User: How can a nanobody grip a largely helical surface where small nonpolar patches lie among glutamines and exposed backbone groups? The target is a bacterial two-component transcriptional regulator of the winged helix family.

Target sequence: MVDAGDLVIDLGAATVTRAGERVHLTPREWGVLQMLVAHRGRLVTQRQLLQTVWGPAYTEETQYLRVYMGQLRRKLETDPAHPRHLITEAGRGYRFEVPAAGERPSEDR

Starting nanobody: QVQLVETGGGLVQAGGSLRLSCAASGNLSNIVRMGWFRQAPGKQRELVAAIWTSGVTDYADSVKGRFTISRDNTKGSVYLQMNSLKPEDTAVYYCAAVVISSSGDVTWYWGRGTQVTVSS

Folding the sequences together gives this model.
Amino acid sequence: MVDAGDLVIDLGAATVTRAGERVHLTPREWGVLQMLVAHRGRLVTQRQLLQTVWGPAYTEETQYLRVYMGQLRRKLETDPAHPRHLITEAGRGYRFEVPAAGERPSEDR
Amino acid sequence: QVQLVETGGGLVQAGGSLRLSCAASGNLSNIVRMGWFRQAPGKQRELVAAIWTSGVTDYADSVKGRFTISRDNTKGSVYLQMNSLKPEDTAVYYCAAVVISSSGDVTWYWGRGTQVTVSS
Repeated sequence: MVDAGDLVIDLGAATVTRAGERVHLTPREWGVLQMLVAHRGRLVTQRQLLQTVWGPAYTEETQYLRVYMGQLRRKLETDPAHPRHLITEAGRGYRFEVPAAGERPSEDR
Repeated sequence: QVQLVETGGGLVQAGGSLRLSCAASGNLSNIVRMGWFRQAPGKQRELVAAIWTSGVTDYADSVKGRFTISRDNTKGSVYLQMNSLKPEDTAVYYCAAVVISSSGDVTWYWGRGTQVTVSS
């Protein structure tokens, strides 16, 4: 179980909720998401995602990843244009982030 | 370091059913996904069905509603129940396993394949 505030991901149950409401993911969306969440805080390369989710012959089809990342951000991010969890590492791949302990946005400070 | 052995293939009439089994052995600890691919003569190998260690399944559009993939977590075995078979399902079916090493290297392991032939 990964609790990222308004986003809760349960890898064992294969469920995702945002703000308490269940979010439907297609199998390919789920495949991409669970790779990123399983390696959270660390880079998952474009090649790792393509080969694991699509197959060993998929090494250069980065446009597939861009489409799926866009779909995931639209479903899971508060602002898909400025993602907080589904981070692009330009030219390399993607990373899933959970805010670190002690990181708090302060509107009073 | 992963060996995969398929069983259950054979000849069946259109509309019939078969159940494929895949036994995995060796170092199973880093498998993240298992599944079935198929290859008809003159065609590229294509995904049929896959199952993640989380239990999430993925199917090719051509088999949705007819095929069911399942897994025995304790044995590392994977099964494909194939119902309502059609002549176009005729192919060699390969079991596959995906391993990701601690360094992030992706390795695919394949079985020898089992022939499925669907007569009209």

Advisor: It has to cover the nonpolar patches while giving the polar groups it buries hydrogen-bond partners. All structures and binding outcomes here are computed predictions, not measurements. Numbering runs sequentially along each chain, with no antibody scheme, and each design is compared with the best so far, the template.

User: What does changing binder Gly104 to Ala in CDR3 do?

Advisor: The design is predicted to bind more tightly and becomes the template. Ala104 keeps the backbone hydrogen bond to target Gln48 and adds packing against target His39, so its methyl probably fills a small gap. Elsewhere, binder Ser102 gains a backbone hydrogen bond to target Arg42, while binder Val98 loses contact with target Thr52.

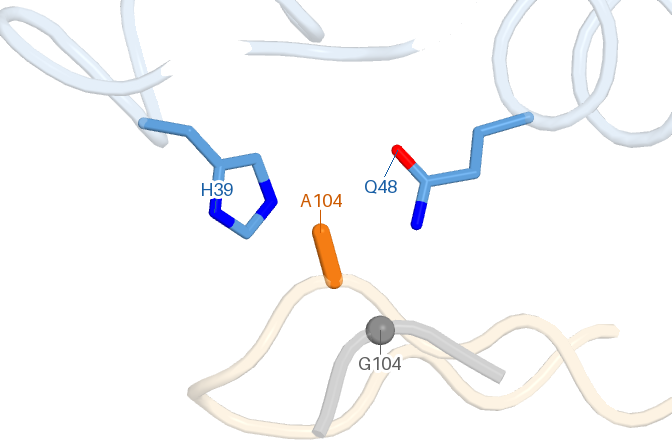
Gly104 to Ala near target His39 and Gln48, with the old residue gray, the new one orange and target residues blue. These views use one predicted model apiece and draw its polar contacts as dashes; only those that persist from model to model count as bonds in the text.

User: And binder Trp52 to Glu, in CDR2?

Advisor: Predicted binding is far weaker. The tryptophan lies against target Gly31, Gln34, Thr52 and Val53, and the glutamate design has no reliable placement. A smaller, charged side chain is probably a poor cover for this uncharged patch.

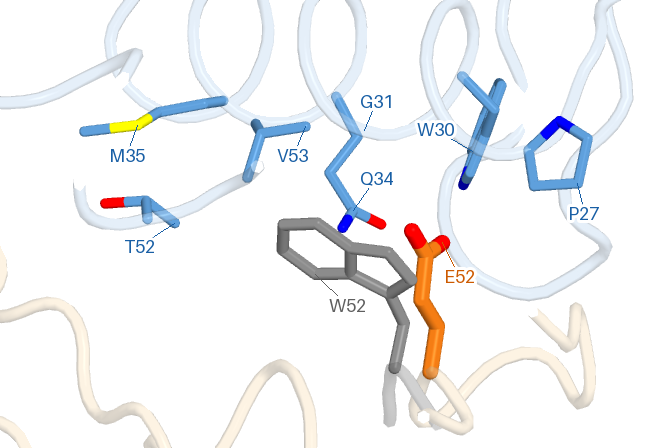
Trp52 to Glu, with target residues including Gly31, Gln34, Thr52 and Val53.

User: What about Ser103 to Arg with Trp108 to Glu, both in the binder's CDR3?

Advisor: Together they are predicted to be strongly deleterious. Ser103 only grazes target Arg42 and Gln48, whereas Trp108 hydrogen-bonds to the backbone of target Gln51 and rests against Gln51, Gly55 and Pro56. Losing that ring is a plausible cause, but the new arrangement is uncertain and neither change is isolated.

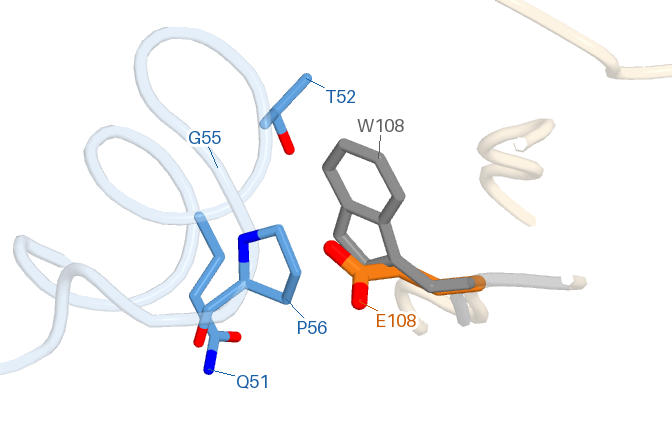
Trp108 to Glu, laid onto the template's pose, beside target Gln51, Thr52, Gly55 and Pro56.

User: How does binder Arg33 to Gly in CDR1 fare?

Advisor: It is predicted to bind far worse. Arg33 hydrogen-bonds to the backbone of target Thr52 and Val53 and leans on Val53. No dependable pose emerges with glycine, which has no side chain to supply either interaction.

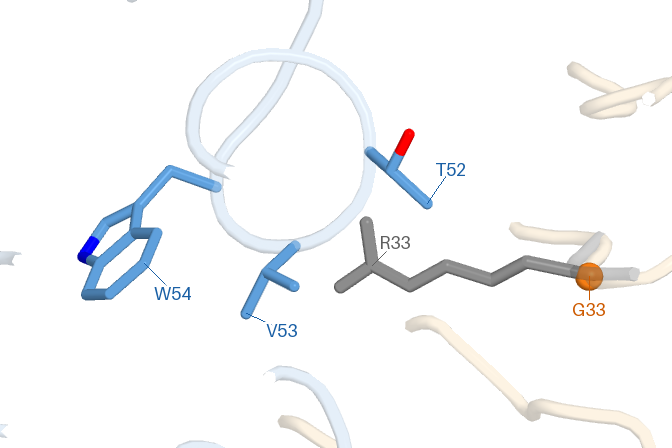
Arg33 to Gly, laid onto the template's pose, near target Thr52, Val53 and Trp54.

User: Suppose the binder takes Ser54 to Tyr in CDR2 and Asp105 to His in CDR3?

Advisor: Much weaker binding is predicted. Ser54 sits loosely beside target Leu11, Gly12, Ala14 and Trp30, and Asp105 just brushes target Gln48. The larger rings might crowd the interface, but these faint contacts do not explain the loss, and the new pose is unresolved.

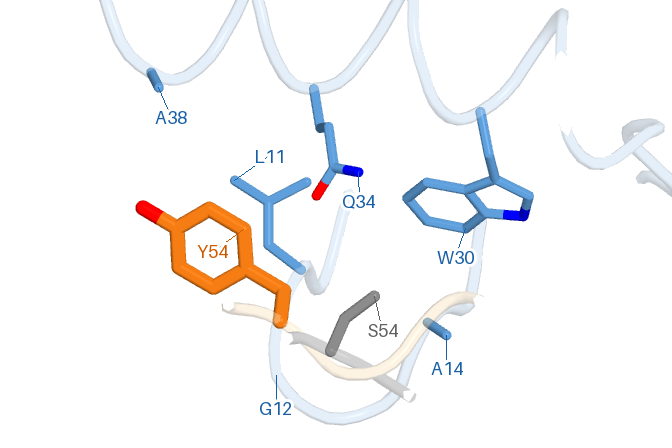
Ser54 to Tyr, with target residues including Leu11, Gly12, Ala14 and Trp30.

User: What happens with binder Ser101 to Gly, in CDR3?

Advisor: The change is predicted to be neutral, so the template stays. Either residue only skims target His39, suggesting that the serine hydroxyl contributes little.

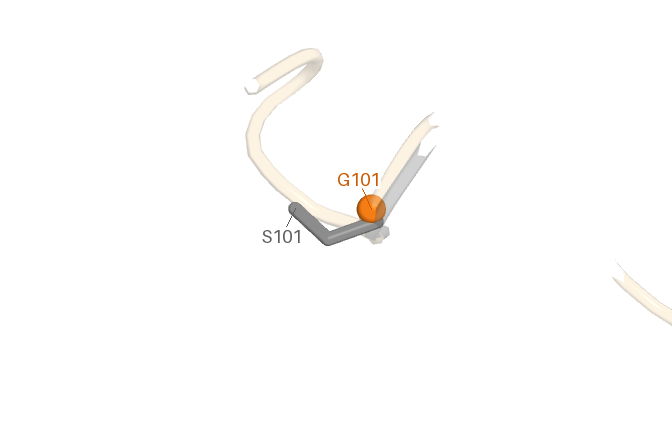
Ser101 to Gly, with no target residue close enough to be drawn.

User: And binder Arg33 to Phe?

Advisor: This design is predicted to bind much more weakly, and its placement is uncertain. Phenylalanine offers bulk but cannot donate hydrogen bonds to the backbone of target Thr52 and Val53, so size alone seems insufficient.

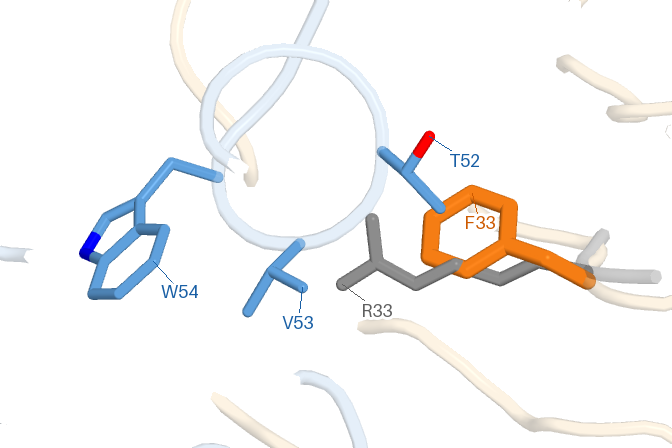
Arg33 to Phe beside target Thr52, Val53 and Trp54.

User: What does binder Arg33 to Leu give?

Advisor: Far worse predicted binding, with no trustworthy pose. Leucine could in principle pack against target Val53, but it lacks arginine's reach and polar tip. As with glycine and phenylalanine, the missing hydrogen bonds are the likely problem.

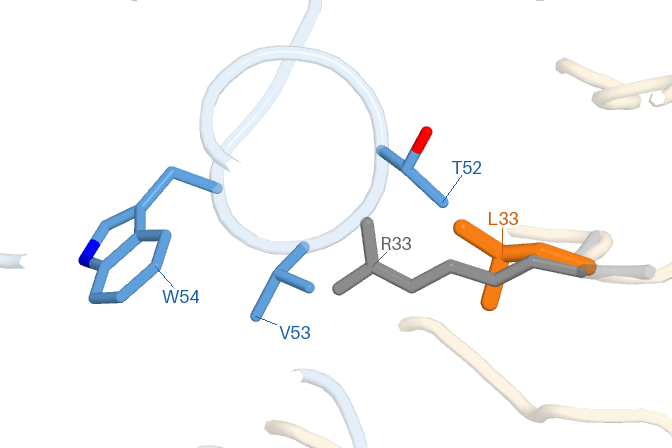
Arg33 to Leu, laid onto the template's pose, near target Thr52, Val53 and Trp54.

User: How about binder Arg33 to Pro together with Ile100 to Thr in CDR3?

Advisor: The pair is predicted to be highly deleterious. Proline cannot reproduce arginine's hydrogen bonds and may distort CDR1, while threonine puts a hydroxyl where isoleucine meets target Met35 and Thr52. Either could hurt, and the modelled complex is too uncertain to separate them.

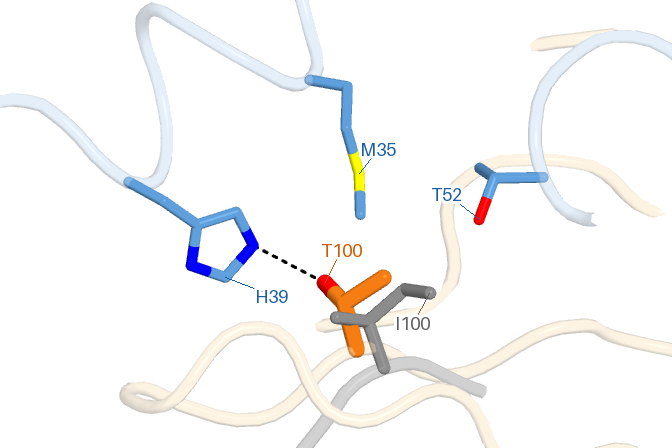
Ile100 to Thr near target Met35, His39 and Thr52.

User: What follows from binder Ala104 to Ser?

Advisor: The design is predicted to bind worse. Alanine sits against target His39 and bonds through its backbone to target Gln48; serine's contacts cannot be assigned reliably. Its hydroxyl may be costly to strip of water in a spot that suits a methyl.

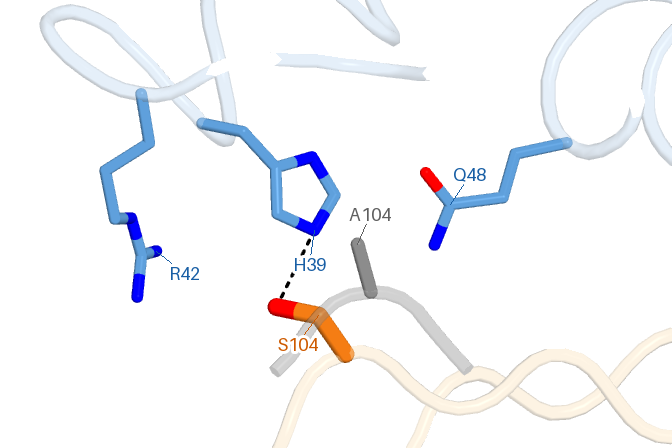
Ala104 to Ser beside target His39, Arg42 and Gln48.

User: And binder Val106 to Leu, in CDR3?

Advisor: Binding is predicted to be far weaker. Valine nestles against target Gln48, and the leucine design finds no convincing pose. Both are nonpolar, so leucine's extra length or different branching probably spoils the fit.

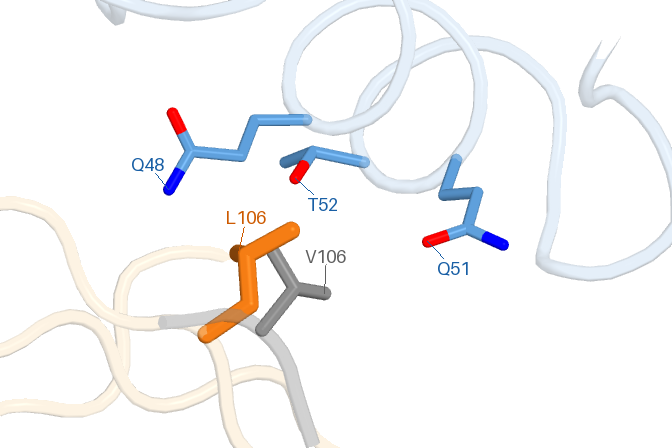
Val106 to Leu near target Gln48, Gln51 and Thr52.

User: What about binder Trp108 to Tyr?

Advisor: This design is predicted to bind far more tightly and becomes the template. Tyrosine keeps the hydrogen bond to the backbone of target Gln51 and the packing against Gly55 and Pro56, though it no longer packs against Gln51. Target Gln48 gains hydrogen bonds with binder Asp105 and the backbone of binder Ser103. The smaller ring may let CDR3 settle more comfortably while still supplying a flat face and a donor.

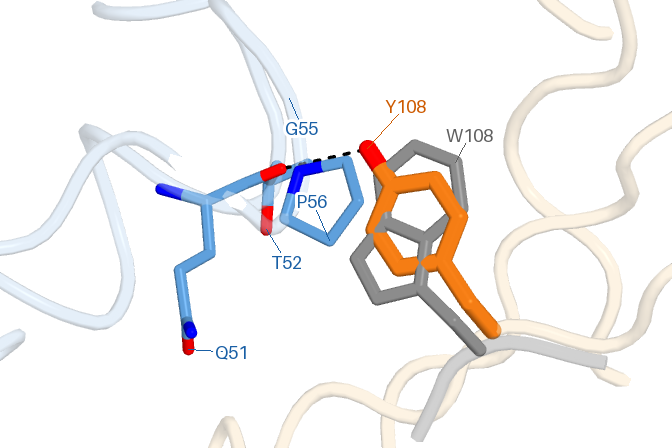
Trp108 to Tyr beside target Gln51, Thr52, Gly55 and Pro56.

User: How do binder Ser54 to Asn and Tyr108 to Leu fare together?

Advisor: They are predicted to be strongly deleterious, leaving the pose in doubt. Ser54 makes only glancing contacts, including with target Trp30 and Gln34. Leucine has neither tyrosine's hydroxyl for target Gln51 nor its ring for Gly55 and Pro56, which may explain the loss, although asparagine could contribute.

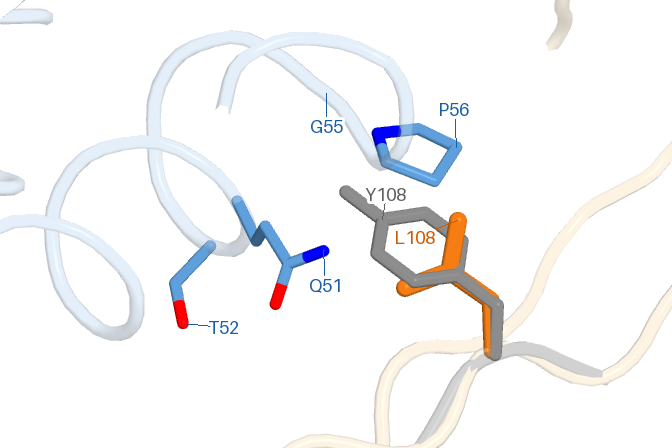
Tyr108 to Leu, laid onto the template's pose, near target Gln51, Thr52, Gly55 and Pro56.

User: What does binder Asp105 to Asn do?

Advisor: Predicted binding is about the same, and the template keeps aspartate. The hydrogen bond to target Gln48 fades to a light touch, so neither that bond nor the negative charge appears essential.

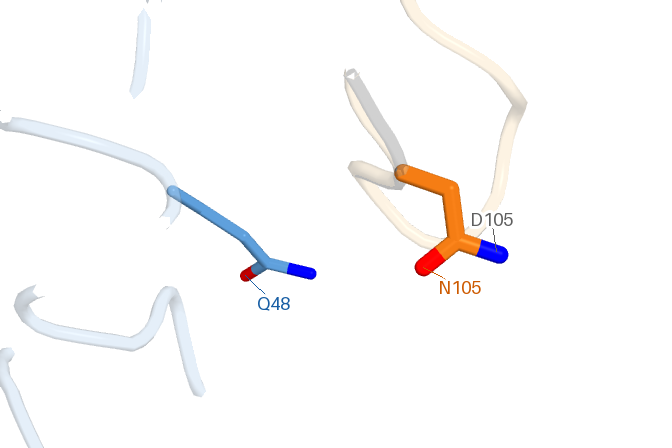
Asp105 to Asn beside target Gln48.

User: And binder Thr53 to Asp in CDR2, with Ile100 to Val?

Advisor: The combination is predicted to bind better, and both changes enter the template. Asp53 hydrogen-bonds to target Gln34, where threonine has no stable contact. Val100 still meets target Met35 but no longer Thr52, and the bonds from binder Ser103 and Asp105 to target Gln48 disappear. The new bond or the trimmer side chain could be responsible.

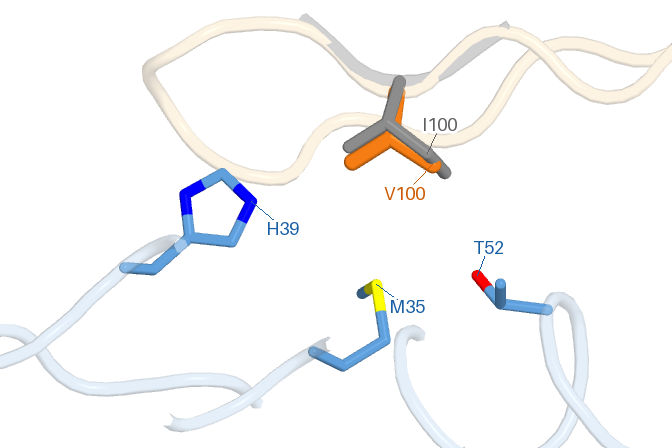
Ile100 to Val near target Met35, His39 and Thr52.

User: What about binder Asn30 to Ser in CDR1, with Asp53 to Thr?

Advisor: This pair is predicted to be neutral, so the template stands. Neither residue at position 30 engages the target consistently, and threonine gives up the bond to target Gln34. That bond therefore looks dispensable, hinting that Val100 matters more to the earlier gain, though the accompanying change at position 30 prevents a clean comparison.

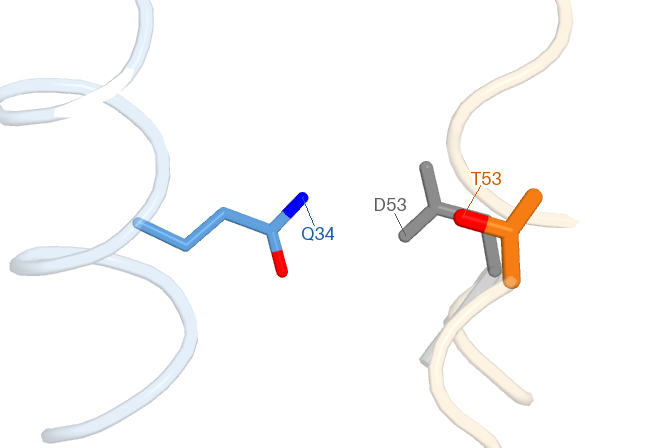
Asp53 to Thr beside target Gln34.

User: Which design is best overall?

Advisor: The one carrying Gly104 to Ala, Trp108 to Tyr, Thr53 to Asp and Ile100 to Val. It is predicted to bind far better than the starting nanobody, with a confidently modelled interface.

Its sequence: QVQLVETGGGLVQAGGSLRLSCAASGNLSNIVRMGWFRQAPGKQRELVAAIWDSGVTDYADSVKGRFTISRDNTKGSVYLQMNSLKPEDTAVYYCAAVVVSSSADVTYYWGRGTQVTVSS

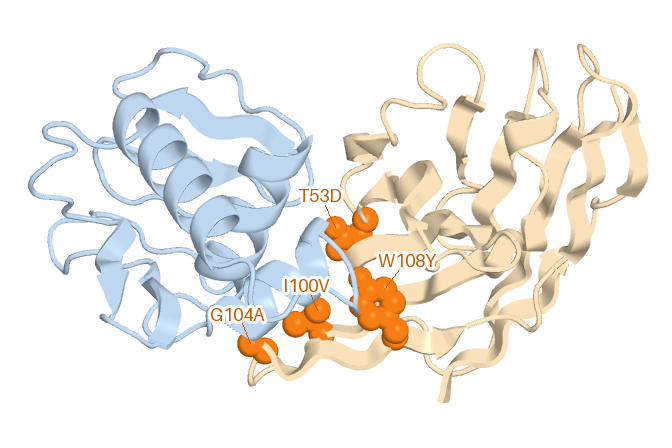
The whole final complex, with the target pale blue, the binder pale orange and side chains that differ from the start as orange spheres.

User: So what does this target want from a binder?

Advisor: The predictions favor donors for its exposed backbone and aromatic faces for its uncharged patches. Binder Arg33 reaches the backbone of target Thr52 and Val53, and binder Trp52 covers the patch around target Gly31. At binder position 108, tyrosine is preferred to tryptophan for bonding to target Gln51 and lying over Gly55 and Pro56.

In CDR3, they favor compact nonpolar side chains: Ala104 against target His39, Val106 against target Gln48 and, less certainly, Val100 against target Met35. Binder Asp58 also forms a modelled salt bridge with target Arg28, though no design probes it.

The changes to avoid, by these predictions, are removing Arg33's polar tip, giving up the rings at binder positions 52 and 108, adding a hydroxyl at 104 and lengthening 106. Larger residues at binder position 54 deserve caution, though they appear only in paired changes, while positions 30, 53, 101 and 105 seem to tolerate modest substitutions.